Researcher: The target is an EVE domain-containing protein from Desulfatiglans.

Target sequence: MMKRKPGDVILVYYQDAPAIYARIEAIEPDVKPGWCQVTLLFLSVPSQVVRWILRESYVDGEPFTMGGQAVRLEEVRAAPPATTSEGPAAENGEGRKGSARVIPFKKPT

Starting nanobody, numbered sequentially along its chain: QVQLVESGGGLVQAGGSLRLSCAASGRTIRNYNMAWFRQAPGKEREFVAAVNIFGGTNYADSVKGRFTISRDNAKNTVFLQMNSLKPEDTAVYYCAATRWPEGLSDPDNYAYWGQGTQVTVSS

Predicted structure:
Amino acid sequence: MMKRKPGDVILVYYQDAPAIYARIEAIEPDVKPGWCQVTLLFLSVPSQVVRWILRESYVDGEPFTMGGQAVRLEEVRAAPPATTSEGPAAENGEGRKGSARVIPFKKPT
Amino acid sequence: QVQLVESGGGLVQAGGSLRLSCAASGRTIRNYNMAWFRQAPGKEREFVAAVNIFGGTNYADSVKGRFTISRDNAKNTVFLQMNSLKPEDTAVYYCAATRWPEGLSDPDNYAYWGQGTQVTVSS
């Protein structure tokens, strides 16, 4: 069962170094079972659409090689907002007492 | 579909150099792992070199240190610089393209092929 889906953002690692962010635009079955045609929007300037054929497990982050070179796709998660340490109620921000900077995620930049 | 056209082949003396070009059309090669293969008369098609979509390369042992594959995605072209040529390098050279990530030395993994360009190395 695949974890990744269209709309997800991933970071492509090449030879164990971060190389490029991409958004998954589509995942479609390939004629070969267990393989997908994956449409990625590479988030360069300008952005570029690429289509790879990958095993389902590679899309979910299993490392693979491409001409002997290591590649893997890592899920991109937002860093958690800075939060104060909390008792049971503190986190949801302005909750009952309006507490945390439930801080909308940061301004652009 | 990707169409591939090789050029730059010819007759060259042993020890000489040639540069092959592979012009692609129909689609950008940015999405493809690209390779050169060669076939001498009476022999099977053999792997020469590949360049992946990240620019990483790998080579057959018989050409390491003498041949350099490169790609120019803006010009939609792949090159093979061949130095220190030997009579054993005489073959038809084919450009090939695939979206498969693995097995780049296996010709069965390539979907698109050029018509080939002849390289003849005389001693």

Modeller: Every structure and outcome here is computed, and none rests on a binding measurement.

Researcher: The first trial combines N52D, F54L and N58I in the binder's CDR2. What happens?

Modeller: Together they are expected to reduce affinity greatly, so the starting design stays. Originally, binder N52 hydrogen-bonds to target Y14 and the backbone of target M66, binder F54 lies against target V12, Y14, W52 and M66, and binder N58 touches target G67. The variant has no reliable pose, so the loss cannot be traced to a particular contact or substitution.

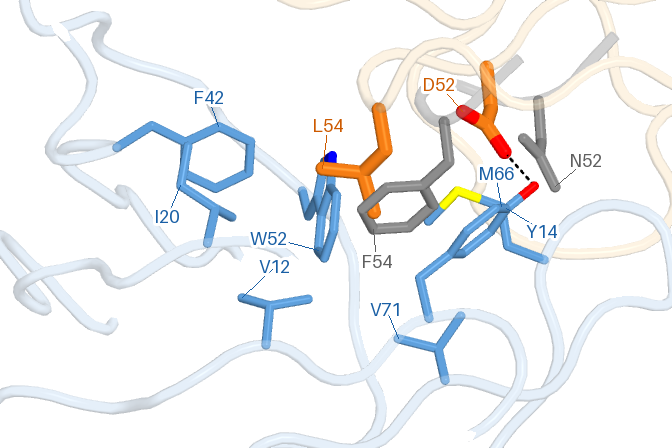
Binder F54L and N52D, with old side chains in gray and new ones in orange, beside target residues including Y14, W52 and M66 in blue. The close-ups each come from a single predicted structure, whose polar contacts are dashed; the text follows the consensus of the predictions, so the two can differ.

Researcher: What about N31S, in CDR1?

Modeller: It is expected to enhance affinity and is carried forward. The asparagine rests against target V50, while the serine contacts target R51 and hydrogen-bonds to its backbone. A shorter polar side chain may fit more easily against this strand.

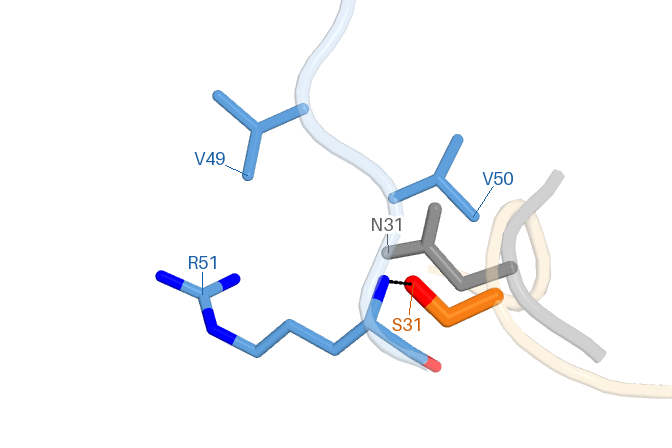
Binder N31S beside target V49, V50 and R51.

Researcher: With S31 in place, what does N52D do alone?

Modeller: This substitution is expected to enhance affinity, and it joins the best design so far. Aspartate keeps the hydrogen bond to target Y14 and the packing against target M66. It adds packing against Y14 but gives up the bond to the M66 backbone. A carboxylate may be a better partner for the tyrosine, though the contacts do not settle that.

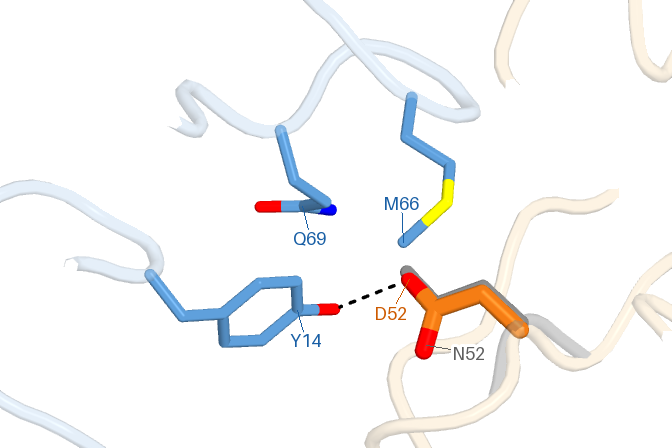
Binder N52D with target Y14, M66 and Q69.

Researcher: How does E102L fare in CDR3?

Modeller: It is expected to reduce affinity sharply and is dropped. Glutamate hydrogen-bonds to and lies against Y58, in a target helix. Leucine cannot make that bond and meets target W35 and F64 instead. The pose shifts, separating binder S31 from target V50, binder I53 from target W52, and binder R99 from target R51. This suggests that the glutamate helps position the whole nanobody.

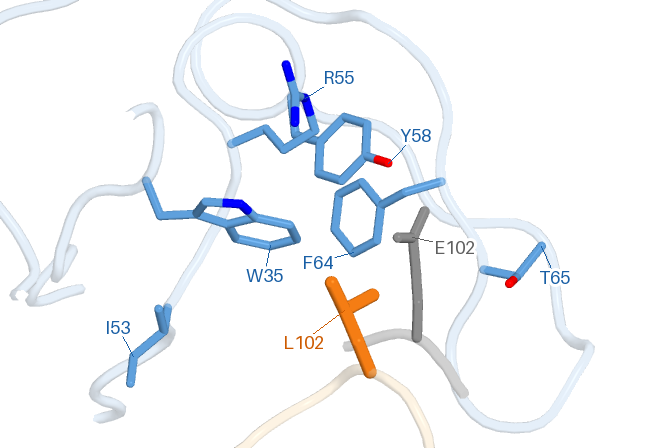
Binder E102L among target W35, R55, Y58 and F64.

Researcher: And S31R, N58H and R99F together?

Modeller: That combination is expected to reduce affinity greatly and is not kept. Binder R31 touches target Q48 and V50 but lacks serine's bond to target R51. Binder F99 still meets target R51, yet loses the arginine's packing and backbone hydrogen bond with target I53. Binder H58 sits more firmly against target G67, and nearby packing rearranges. The lost hydrogen bonds may matter, but no substitution is isolated.

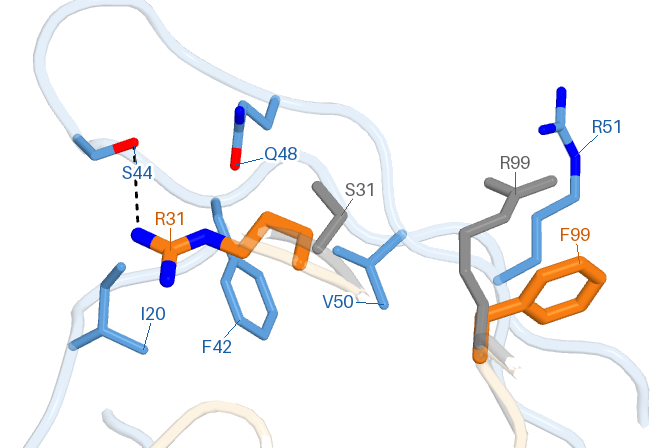
Binder S31R and R99F near target Q48, V50 and R51, with the old binder laid onto the new pose.

Researcher: What follows from N33G, T57V and P101M, one in each CDR?

Modeller: They are expected to reduce affinity by a wide margin, leaving the best design so far unchanged. Binder G33 loses a faint contact with target M66, while V57 grazes target Q69 as threonine does. Binder P101 lies against target W35, L54 and F64, whereas methionine meets target W52, L54 and M66. Altered packing or a loop loosened by glycine could contribute.

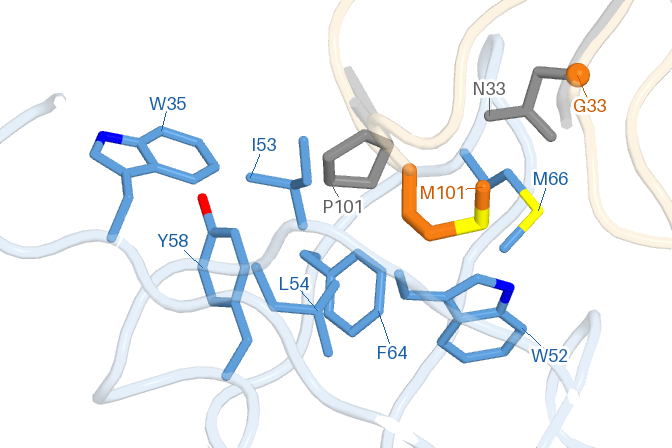
Binder P101M and N33G with target W35, W52, L54, F64 and M66.

Researcher: What about R30N, E102Q and L104D?

Modeller: This set is expected to reduce affinity severely and is discarded. Binder N30 loses arginine's hydrogen bond to target Q48, although binder Q102 preserves the one to target Y58. Binder D104 still touches target G67 but loses leucine's contact with target M66. A charge beside that nonpolar side chain is plausibly costly, though its share is unknown.

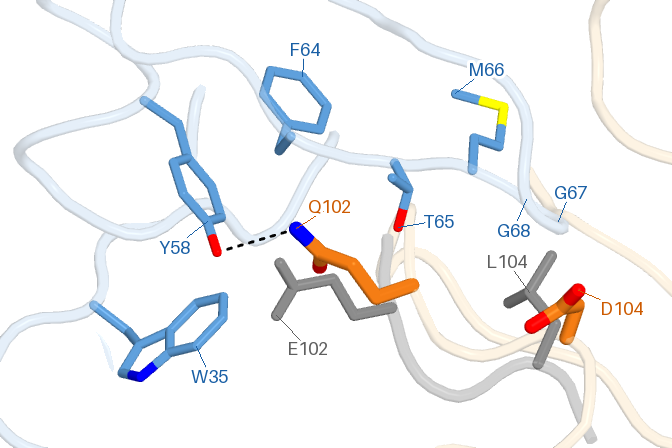
Binder E102Q and L104D near target Y58, M66 and G67.

Researcher: Back in CDR2, how does D52M fare?

Modeller: Methionine is expected to reduce affinity greatly, so aspartate stays. Binder D52 hydrogen-bonds to target Y14 and nestles against it and target M66. The variant cannot be placed with confidence. Presumably a longer, nonpolar side chain is a poor substitute in that polar interaction.

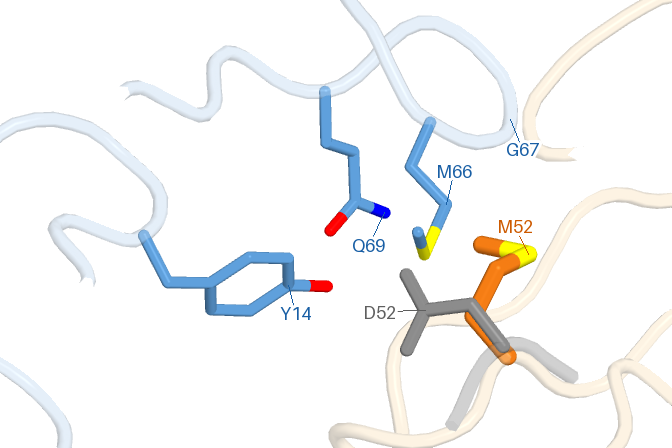
Binder D52M with target Y14, M66, G67 and Q69.

Researcher: And D52E with E102D and L104I?

Modeller: These are expected to reduce affinity steeply, and none is kept. The existing residues supply hydrogen bonds to target Y14 and Y58 and packing against target M66 and G67, while the variant has no dependable pose. Each substitution preserves chemical class, which suggests that reach or shape matters at one or more of these positions.

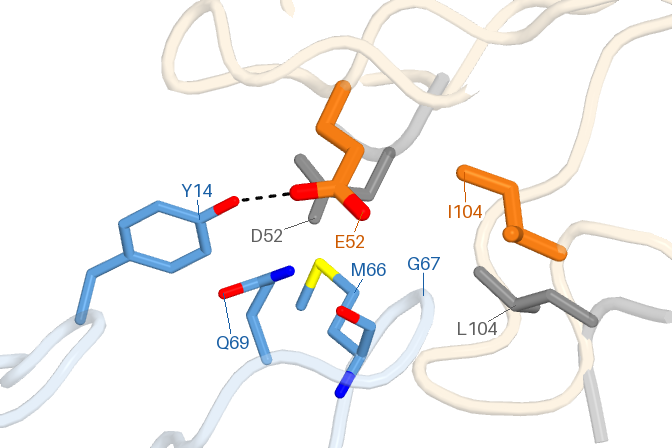
Binder D52E and L104I near target Y14, M66 and G67.

Researcher: What does G56F do in CDR2?

Modeller: It is expected to reduce affinity greatly, so glycine remains. Binder G56 hydrogen-bonds through its backbone to target Y14, and no trustworthy pose emerges with phenylalanine. The ring may not fit, or the loop may need a backbone shape that glycine adopts more readily.

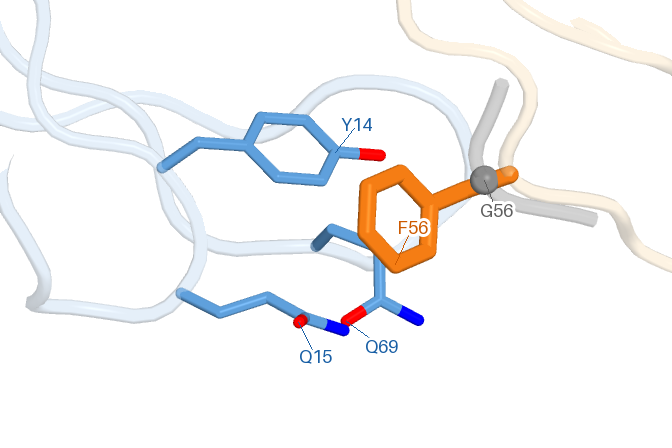
Binder G56F beside target Y14, Q15 and Q69.

Researcher: How about R30T in CDR1?

Modeller: Predicted affinity is essentially unchanged, and R30 is retained. Arginine contacts and hydrogen-bonds to target Q48, whereas threonine only brushes target Q48, V49 and V50. That hydrogen bond therefore appears dispensable.

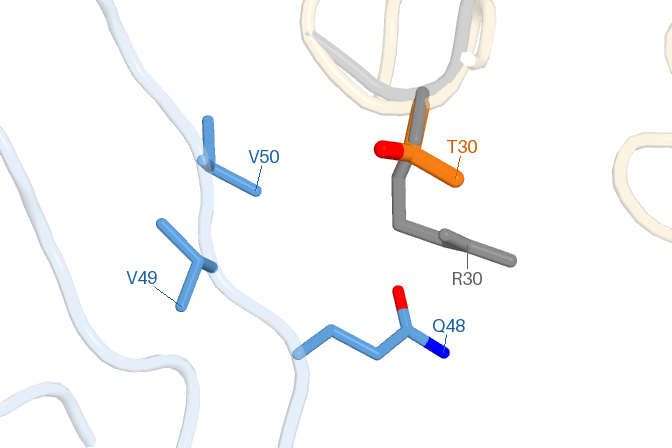
Binder R30T beside target Q48, V49 and V50.

Researcher: What is the outcome for D52S?

Modeller: Serine is expected to reduce affinity sharply and is not adopted. It loses aspartate's hydrogen bond to target Y14 and only skims target Y14 and M66. A new bond from binder N58 to the backbone of target G67 does not compensate. Serine is probably too short, so polarity alone seems insufficient here.

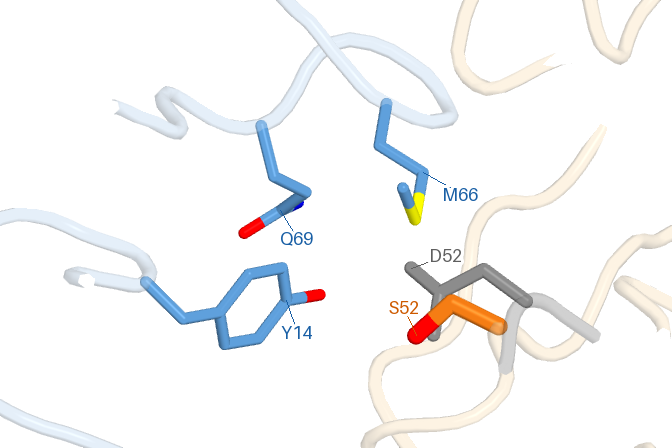
Binder D52S with target Y14, M66 and Q69.

Researcher: What happens with I53V in CDR2, plus P101V and A111L in CDR3?

Modeller: Together they are expected to enhance affinity, and all are carried forward. Binder V53 touches target W52 as isoleucine does, and binder position 111 has no lasting target contact either way. Where proline meets target W35, L54 and F64, binder V101 meets target W52, L54, Y58, F64 and M66. It also forms a backbone hydrogen bond with target I53, plausibly through the amide hydrogen that proline lacks. Elsewhere, CDR2 gains contacts with target I20, G67 and Q69. P101V changes contacts most visibly, but the gain can only be credited to the set.

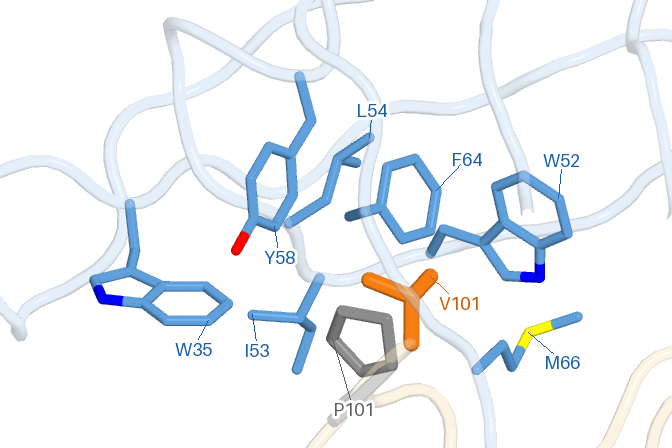
Binder P101V among target W52, I53, L54, Y58, F64 and M66.

Researcher: On that design, what do S31L, F54Y and R99Y do?

Modeller: They are expected to reduce affinity greatly and are set aside. Beforehand, binder S31 touches target V50, F54 sits among nonpolar and aromatic target residues, and binder R99 lies against target R51 and I53. The variant's pose is too uncertain to explain the loss, though burying a tyrosine hydroxyl at binder position 54 is one possible cost.

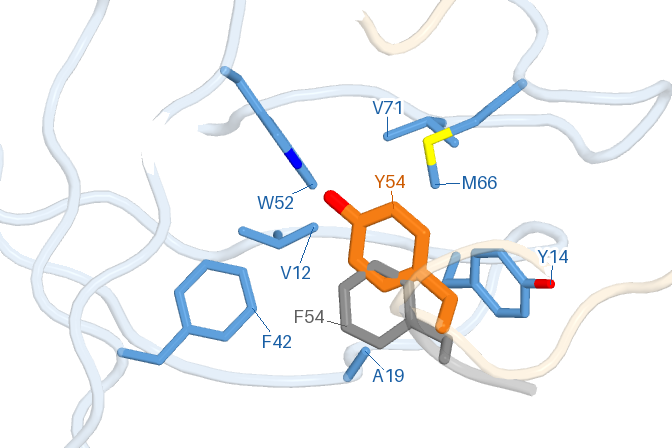
Binder F54Y near target V12, Y14, F42, W52 and M66, with the variant laid onto the earlier design's pose.

Researcher: And R99D alone, in CDR3?

Modeller: It is expected to leave affinity about level, so R99 stays. Both residues pack against target R51 and I53 and pair with the I53 backbone. Aspartate adds a salt bridge to target R51 without a clear benefit, perhaps because shedding water from the charges offsets their attraction.

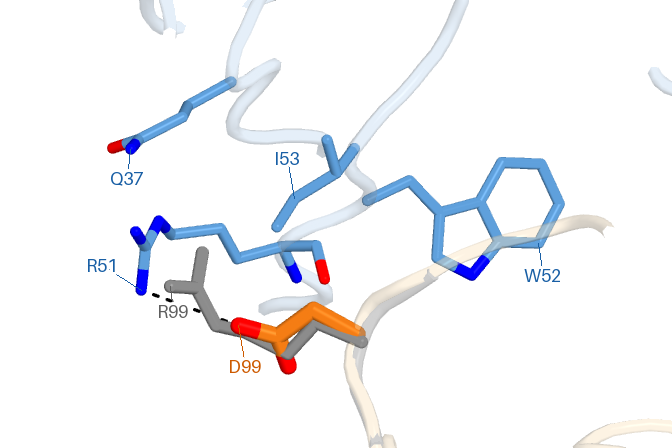
Binder R99D beside target Q37, R51, W52 and I53.

Researcher: What about its neighbour, with W100G?

Modeller: That substitution is expected to reduce affinity, and tryptophan is kept. Its broad ring covers target K32, W35 and I53, whereas glycine scarcely reaches I53. Binder V101 also loses its backbone bond to target I53, suggesting that the tryptophan both supplies packing and steadies the loop.

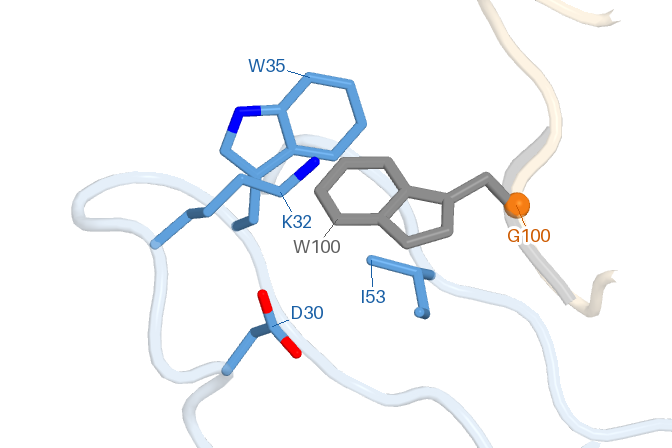
Binder W100G with target D30, K32, W35 and I53.

Researcher: How does F54L fare on its own?

Modeller: Leucine is expected to reduce affinity, so phenylalanine remains. Binder F54 contacts target V12, Y14, I20, F42, W52 and M66, of which leucine keeps only Y14 and F42. Binder S31 gains a bond to the backbone of target V49, without making up the difference. The smaller side chain probably underfills this pocket.

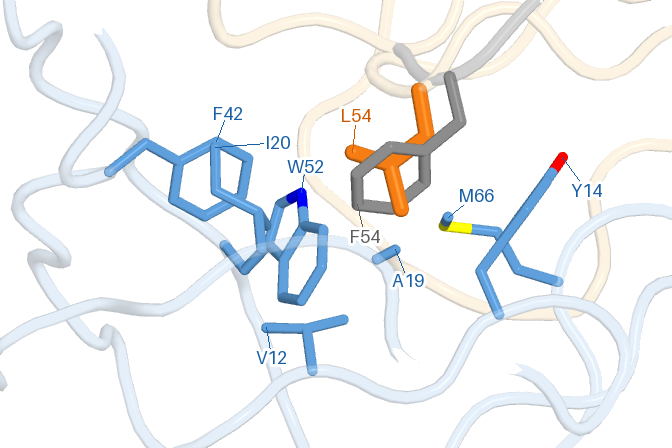
Binder F54L among target V12, Y14, I20, F42, W52 and M66.

Researcher: Which design is best overall?

Modeller: The one carrying N31S, N52D, I53V, P101V and A111L, which together are expected to enhance affinity greatly over the start. Its interface is predicted with confidence.

Final sequence: QVQLVESGGGLVQAGGSLRLSCAASGRTIRSYNMAWFRQAPGKEREFVAAVDVFGGTNYADSVKGRFTISRDNAKNTVFLQMNSLKPEDTAVYYCAATRWVEGLSDPDNYLYWGQGTQVTVSS

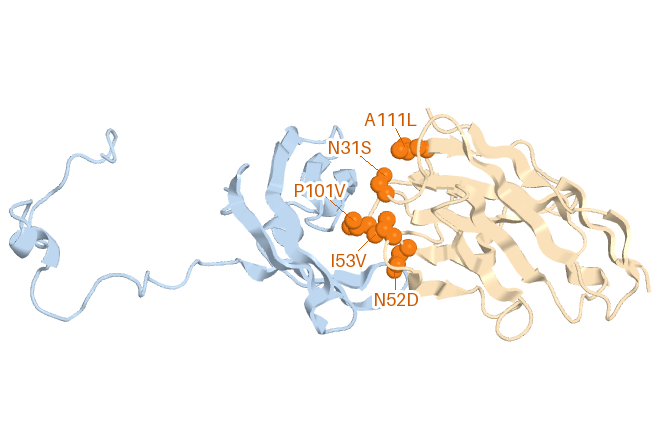
The whole final complex, with the target pale blue, the binder pale orange and side chains that differ from the start as orange spheres.

Researcher: What does this target want from a binder?

Modeller: The predictions favor an interface carried by CDR2 and CDR3. In CDR2, they favor phenylalanine at 54 to fill the hydrophobic pocket, with aspartate at 52 and the backbone of glycine 56 hydrogen-bonding to target Y14.

In CDR3, they favor tryptophan at 100 against target W35, and backbone pairing with target I53 from binder positions 99 and 101. Valine suits 101, although its support comes only alongside I53V and A111L. Glutamate at 102 bonds to target Y58 and, in the final model, forms a salt bridge with target R55. Leucine at 104 covers target M66 but is never varied alone. In CDR1, serine is preferred at 31, though its bond to target R51 is absent from the final model.

Binder position 30 tolerates threonine and 99 tolerates aspartate, so losing a hydrogen bond or adding a salt bridge need not change predicted affinity. The predictions argue against methionine or serine at 52, a bulky ring at 56, leucine at 102, and stripping the aromatic rings from 54 or 100.